Side-chain changes in a minibinder against a bacterial response regulator

The binder covered a patch on a bacterial response regulator made up of one helix face and a neighbouring loop that led into the start of another helix. Leucines and an isoleucine formed the hydrophobic middle of this surface, with glutamates and lysines around it. The binder, an 85-residue minibinder, faced it with its second and third helices.

Target sequence: MKKSKILVVEDEESLLKLESILFTSKGYTVTGVRDGKSALEAIERDRPDVVVLDVMLPDTDGFDICRAIKENPATRSLPVIMLTAKKSSVDLERGKVAGADAYITKPFKSVKVLEVIEGLLG

Starting binder sequence: MSHLGLLNAFVRYIREGDADRGEAAAVALIDAVLHDPGATDDAFRAAQNLYKAFFNSQKAGWLPGRRIPRPVRRAIRRARELILQ

Predicted complex (target, then binder):
């Protein structure tokens, strides 16, 4: 049986590990990276089925990564879920302009993210 | 097992030096709080922070079985307070 692949982009190592454990326990294959450059490299190396992308990354703005994914015809169809600690109308509009498929604000709960992933892959 | 039961198991395992079962208990606690419709956002954050403290303390050199570091003790106390509500 094919396991869907999640790329998780999260700069905090402990949270990345936790998310990897939780998603793996639900049957997903998980690749975790800690910055935007690594995210783009991982997509090129082993295309995931969905990207879970933190807005705040140490090297770049997560919206710029989302836009890069969506502007590239080879990866445009790749679902991108944006995660943020706080909702603002500016951030929501930036997510829409960047082409994000979903935008989850808070609290960041793996159950909510799993429901969104299932809807996008369904 | 109850949320308190999972937290108590975590404390017992890390005192015994069983890091693998301690990790499993901490993750199980987060999962239990996630699926509890009565749990507050603060309870979820406390469970998540417990895992973070456990992870980060080990990365900093703590070996479960040794004296529990202050960040982990604080996270245990906070989780107990918010889960017992």
């Amino acid at each position: 049986m094919k396991k869907s692949k999640i790329l998780v982009v999260e700069d905090e190592e402990s949270l990345l590990k936790l998310e990897s454990i939780l998603f793996t326990s639900k049957g997903y294959t998980v690749t975790g990276v800690r910055d935007g450059k690594s995210a783009l490299e991982a997509i090129e190396r082993d295309r995931p089925d969905v990207v879970v992308l933190d807005v705040m990354l140490p090297d770049t703005d997560g919206f710029d990564i989302c836009r890069a994914i969506k502007e590239n015809p080879a990866t445009r169809s790749l679902p991108v879920i944006m995660l943020t600690a706080k909702k603002s109308s500016v951030d929501l509009e930036r997510g829409k302009v960047a082409g994000a498929d979903a935008y989850i604000t808070k609290p960041f709960k793996s159950v909510k993210v799993l429901e969104v992933i299932e809807g996008l892959l369904g | 097992m109850s949320h308190l039961g999972l937290l108590n198991a975590f404390v017992r395992y890390i005192r015994e030096g069983d890091a693998d079962r301690g990790e499993a208990a901490a993750v199980a606690l987060i999962d239990a709080v996630l699926h509890d419709p009565g749990a507050t956002d603060d309870a979820f954050r406390a469970a998540q922070n417990l895992y973070k403290a456990f992870f980060n303390s080990q990365k900093a050199g703590w070996l479960p079985g040794r004296r529990i570091p202050r960040p982990v003790r604080r996270a245990i106390r906070r989780a107990r307070e918010l889960i017992l509500q």

All structures and binding effects described here were computed, not measured. Each variant was made from the working design, meaning the best design up to that point, and compared with it.

1. With Asn56 to Ser, predicted engagement of the target waned. Asn56, on binder helix 3, had only grazed target Ser14, and the variant could not be placed reliably on the target. So marginal a contact did not explain the loss. Asn56 was retained.

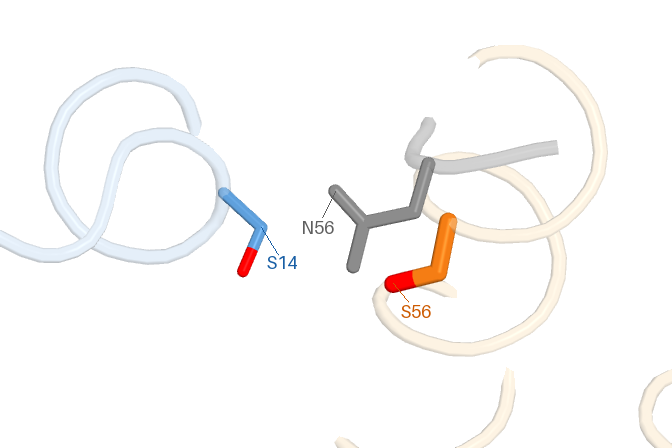
Asn56 to Ser near target Ser14, with the old side chain in gray, the new one in orange and target residues in blue. The close-ups each come from a single predicted structure, whose polar contacts are dashed; the text follows the consensus of the predictions, so the two can differ.

2. Leu34 to Glu was expected to strengthen the complex greatly. On binder helix 2, the leucine had rested against target Lys109, Ser110 and Val111. Glutamate still met the first two and added hydrogen bonds to the backbone and side chain of Ser110. Backbone NH groups at the start of a helix often lack partners, so an acceptor probably suited this spot better than a hydrocarbon. This variant became the working design.

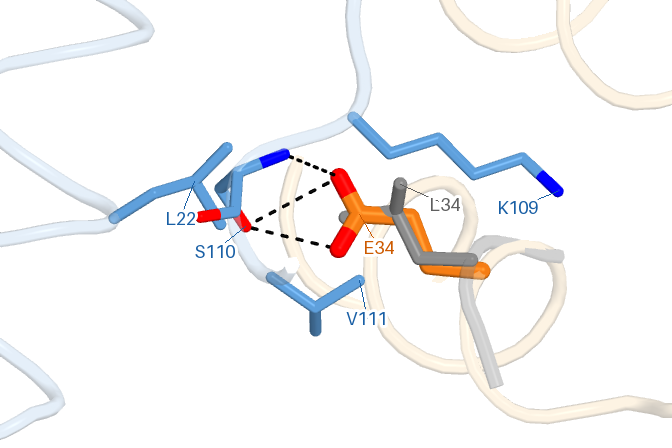
Leu34 to Glu, with target Leu22, Lys109, Ser110 and Val111.

3. In the computational screen, Glu23 to Asp with Glu34 to Phe was predicted to weaken binding severely. Binder Glu23, on helix 2, had formed a salt bridge with target Lys17 and touched Ile21. The variant gave no dependable model of the complex. Aspartate has a shorter reach, and phenylalanine cannot replace the hydrogen bonds to target Ser110, so either could have been responsible. Neither was kept.

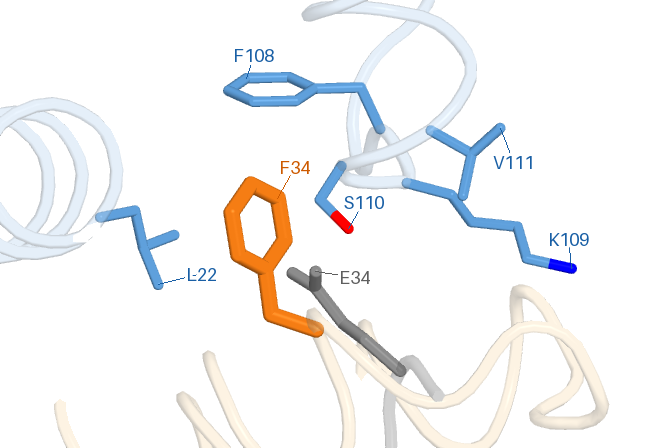
Glu34 to Phe, with target Leu22 and Phe108 through Val111.

4. Applied together, Glu34 to Gln and His35 to Asn were predicted to be roughly neutral for binding. Glutamine preserved both hydrogen bonds to target Ser110, while the adjacent Asn35 only brushed target Val111, against which histidine had packed. This suggested that hydrogen bonding mattered more than negative charge at binder position 34. The working design stayed as it was.

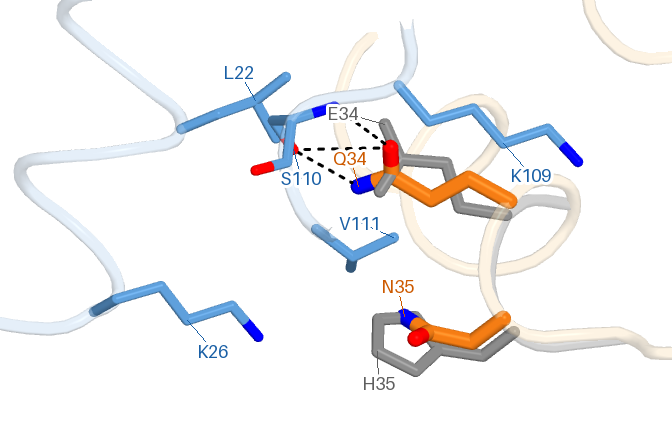
Glu34 to Gln and His35 to Asn, with target Lys109, Ser110 and Val111.

5. Modelled engagement by the Phe55 to Tyr variant persisted essentially unchanged. Either ring, projecting from binder helix 3, lay against target Glu13, Ser14 and Lys17, and tyrosine added a hydrogen bond to Glu13. Elsewhere, binder Lys59 moved away from the like charge of target Arg34, but binder Glu23 lost its salt bridge and Val27 its contact with target Leu18. Gains and losses may have cancelled, and Phe55 remained.

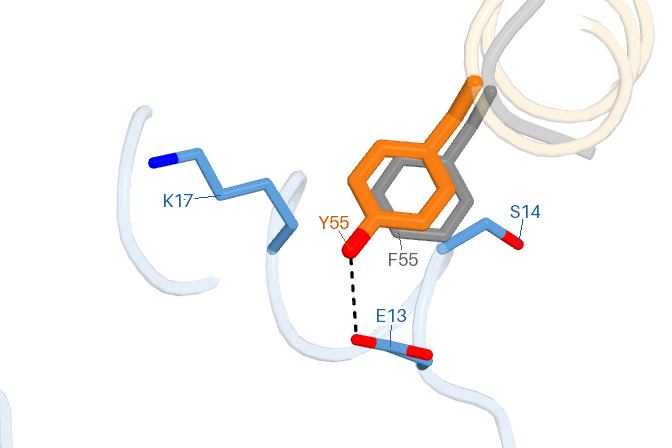
Phe55 to Tyr, with target Glu13, Ser14 and Lys17.

6. Phe44 to His with Gln48 to Val was expected to strengthen the complex. Both sites lay on binder helix 3. Phenylalanine had contacted target Phe108 and Lys109, whereas histidine met only Lys109. Glutamine had skimmed target Leu15, Leu18, Pro107 and Phe108, and valine skimmed just the leucines. Binder Glu34 also gained contact with target Val111. A small nonpolar residue may have suited the leucines better than an amide, though this variant could not separate the two mutations. Both entered the working design.

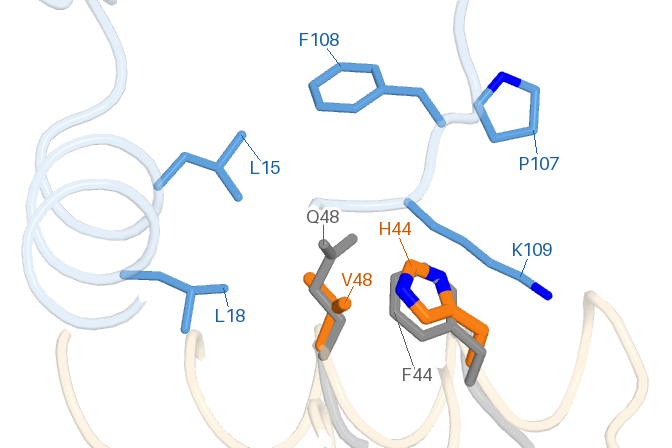
Phe44 to His and Gln48 to Val, with target Leu15, Leu18 and Pro107 through Lys109.

7. Tyr51 to Leu was predicted to weaken binding sharply. Leucine still reached from binder helix 3 to target Leu18, as tyrosine had, but binder Val27 lost contact with target Leu18 and binder Glu34 with target Val111. The larger aromatic side chain may have helped seat both binder helices, something a merely hydrophobic replacement could not guarantee. Tyr51 was kept.

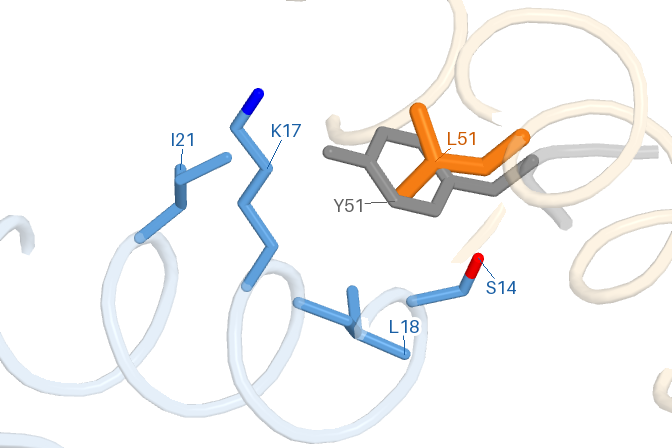
Tyr51 to Leu, with target Ser14, Lys17, Leu18 and Ile21.

8. In this binder, Val27 to Tyr with Tyr51 to Arg was predicted to be highly detrimental. Val27, on helix 2, had nestled against target Leu18, Ile21 and Leu22, with binder Tyr51 also covering Leu18. No trustworthy arrangement emerged for the variant. Crowding by the new tyrosine and a charge on the hydrophobic patch were both plausible causes, and the pair was discarded.

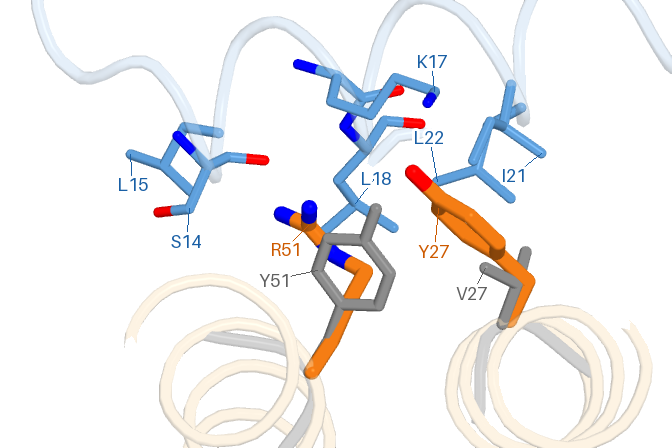
Val27 to Tyr and Tyr51 to Arg, laid onto the working design's pose, with target Leu18, Ile21 and Leu22.

9. Computed engagement fell steeply for Glu34 to Phe with His44 to Trp. Phe34 touched target Lys109 and Ser110 but made none of the hydrogen bonds of glutamate, which by then also reached the backbone of target Val111. Trp44 lay against target Pro107 and Phe108 instead of Lys109. The missing hydrogen bonds were a likely cause, although the bulky tryptophan may have contributed. Neither mutation was adopted.

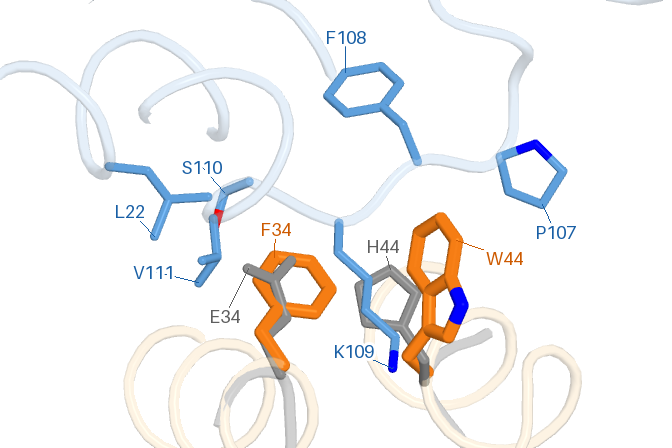
Glu34 to Phe and His44 to Trp, with target Pro107 through Val111.

10. Val48 to Leu with Tyr51 to Asn was expected to weaken the complex greatly. Valine had lightly touched target Leu15 and Leu18, and tyrosine had packed against Leu18. The variant's position on the target was too uncertain to assign new contacts. A small polar asparagine would probably cover Leu18 poorly, but an effect of the longer leucine could not be excluded. Val48 and Tyr51 stayed.

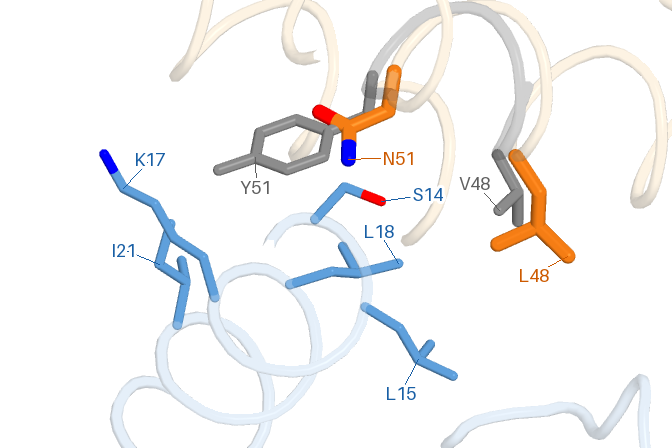
Val48 to Leu and Tyr51 to Asn, with target Leu15, Leu18 and Ile21.

11. In the screen, Phe55 to Trp was predicted to weaken binding. Tryptophan met the same target residues as phenylalanine: Glu13, Ser14 and Lys17. Binder Glu23 lost its salt bridge and Val27 its contact with target Leu18, but both losses had also accompanied the tolerated tyrosine, so they did not explain the difference. The larger double ring perhaps fitted less well, and Phe55 was retained.

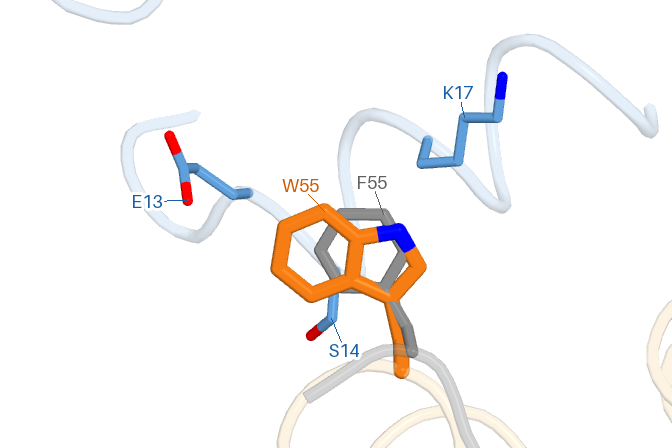
Phe55 to Trp, with target Glu13, Ser14 and Lys17.

12. Applied to the working design, His44 to Phe with Glu81 to Arg was predicted to be about neutral. Phenylalanine extended the contact from target Lys109 to Pro107 and Phe108, while binder Glu34 no longer packed against target Val111. Position 81, on binder helix 4, made no lasting target contact with either residue. That Phe44 could return at no clear cost hinted that Val48 had supplied the gain in variant 6. Neither mutation was carried forward.

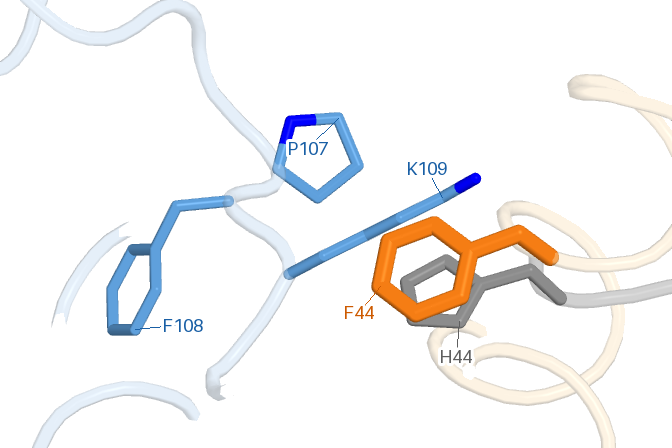
His44 to Phe, with target Pro107, Phe108 and Lys109.

13. With Asp31 to Val and Glu34 to Val, predicted engagement dropped sharply. On binder helix 2, position 31 traded a glancing contact with target Lys26 for one with Leu22. Val34 touched only target Val111 and formed no hydrogen bonds to it or to Ser110, and the salt bridge from binder Glu23 disappeared. Loss of the acceptor at position 34 was again a likely, though not isolated, cause. The variant was set aside.

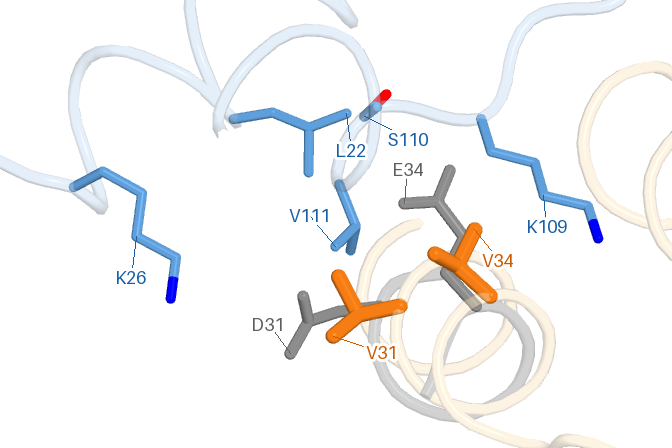
Asp31 to Val and Glu34 to Val, with target Leu22, Lys26 and Lys109 through Val111.

14. Glu34 to Met with His44 to Lys was expected to leave the complex much weaker. Both new side chains contacted target Phe108 in place of their former partners. The hydrogen bonds to target Ser110 and Val111 were gone, as was the salt bridge from binder Glu23. Methionine offers length without an accepting oxygen, and Lys44 may have been repelled by target Lys109. Both mutations were dropped.

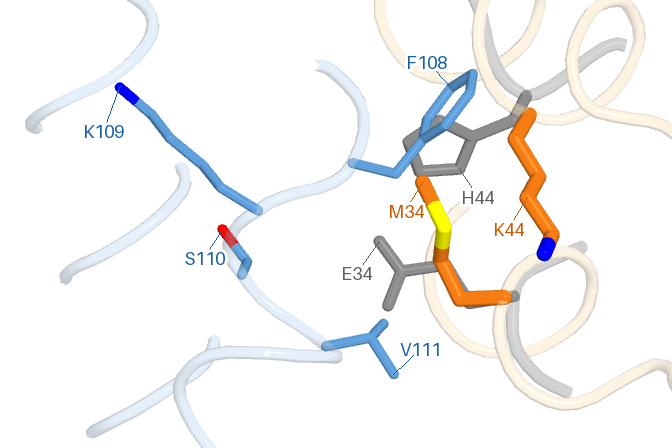
Glu34 to Met and His44 to Lys, with target Phe108 through Val111.

15. Glu34 to Gln with Lys52 to Arg was predicted to leave binding much the same. Glutamine reproduced the hydrogen bonds to target Ser110 and Val111. On binder helix 3, arginine kept lysine's salt bridge to target Glu12 and its contact with Leu15. Binder Asp41 gained a salt bridge to target Lys109, while binder Val27 parted from target Leu18. Each replacement apparently preserved the chemistry that mattered, and the working design was not altered.

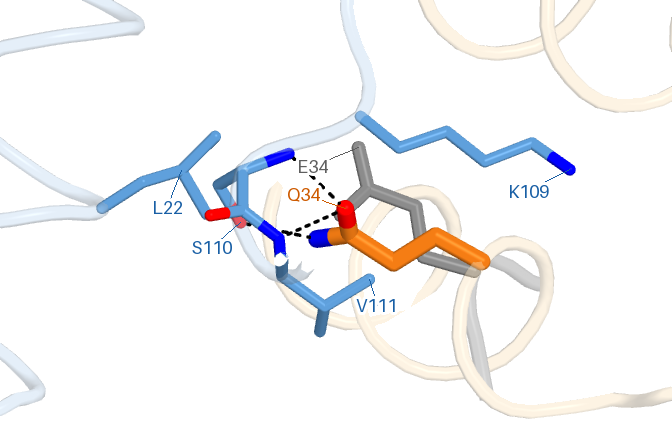
Glu34 to Gln, with target Leu22, Lys109, Ser110 and Val111.

16. Introduced together, Glu34 to Lys and Lys52 to Gln were predicted to be very detrimental to binding. No reliable complex was obtained. A lysine side chain cannot accept hydrogen bonds from the target backbone and would bring positive charge near target Lys109, while glutamine cannot form the salt bridge to target Glu12. Either could have hurt, and neither was kept.

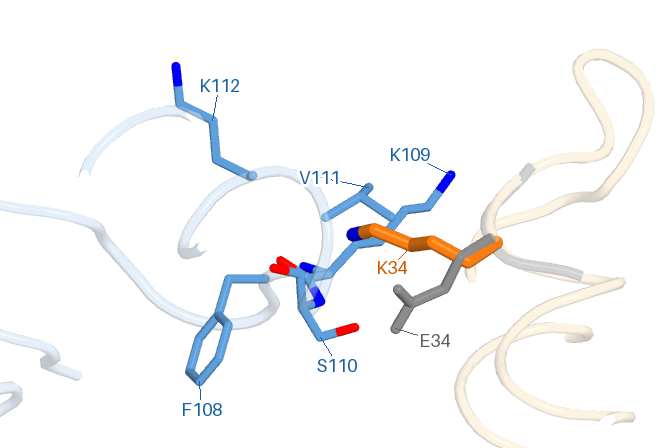
Glu34 to Lys, laid onto the working design's pose, with target Phe108 through Lys112.

17. Modelled engagement by the Asp31 to Tyr variant waned. Aspartate had scarcely reached target Lys26, whereas tyrosine packed against it and formed a hydrogen bond. Binder Glu34, however, lost its packing against target Val111. The new contact may have come at the price of a poorer fit nearby, although the contacts alone did not settle this. Asp31 remained.

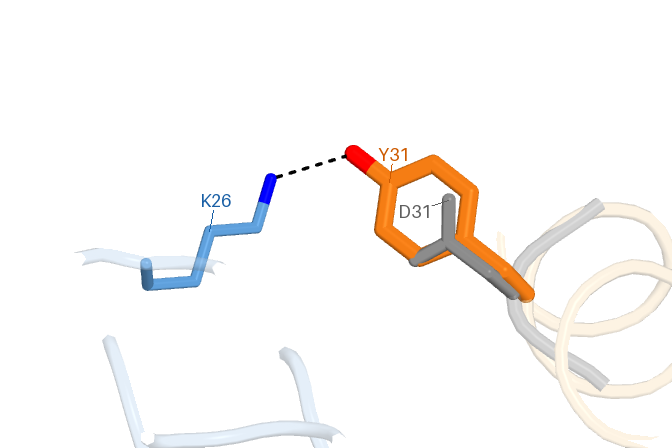
Asp31 to Tyr, with target Lys26.

The best design overall was variant 6, which carried Leu34 to Glu, Phe44 to His and Gln48 to Val. Its interface was modelled with confidence, and it was predicted to bind far better than the starting design.

Final binder sequence: MSHLGLLNAFVRYIREGDADRGEAAAVALIDAVEHDPGATDDAHRAAVNLYKAFFNSQKAGWLPGRRIPRPVRRAIRRARELILQ

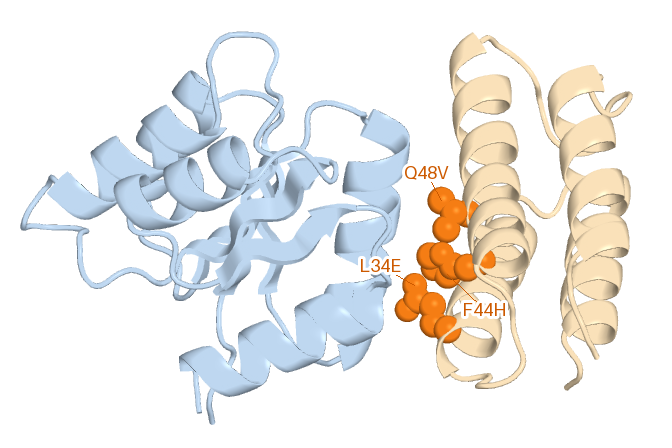
The final complex, with the target in pale blue, the binder in pale orange and the side chains that differ from the start as orange spheres.

Against this target, the predictions favored a hydrogen-bond acceptor at binder position 34, glutamate or glutamine, directed at target Ser110 and the backbone of Ser110 and Val111. Over the target's hydrophobic Leu18, Ile21 and Leu22, the favored binder placed Val27, Ile30 and Tyr51, with Val48 close by. Binder position 55 suited a single aromatic ring, phenylalanine or tyrosine, and position 44 accepted histidine or phenylalanine. Around these, binder Glu23, Lys52 and Lys59 paired with target Lys17, Glu12 and Glu13, respectively. Arginine also served at position 52, though none of these charged positions was tested alone.

The predictions argued against leucine at binder position 51, tryptophan at 55, tyrosine at 31 and serine at 56. Every variant that replaced Tyr51, or exchanged Glu34 for a hydrophobic or positive residue, fared far worse, although most carried a second mutation. Extra bulk or an added contact was no assurance of better predicted binding, and the largest gain came from giving the target's polar groups a matching partner.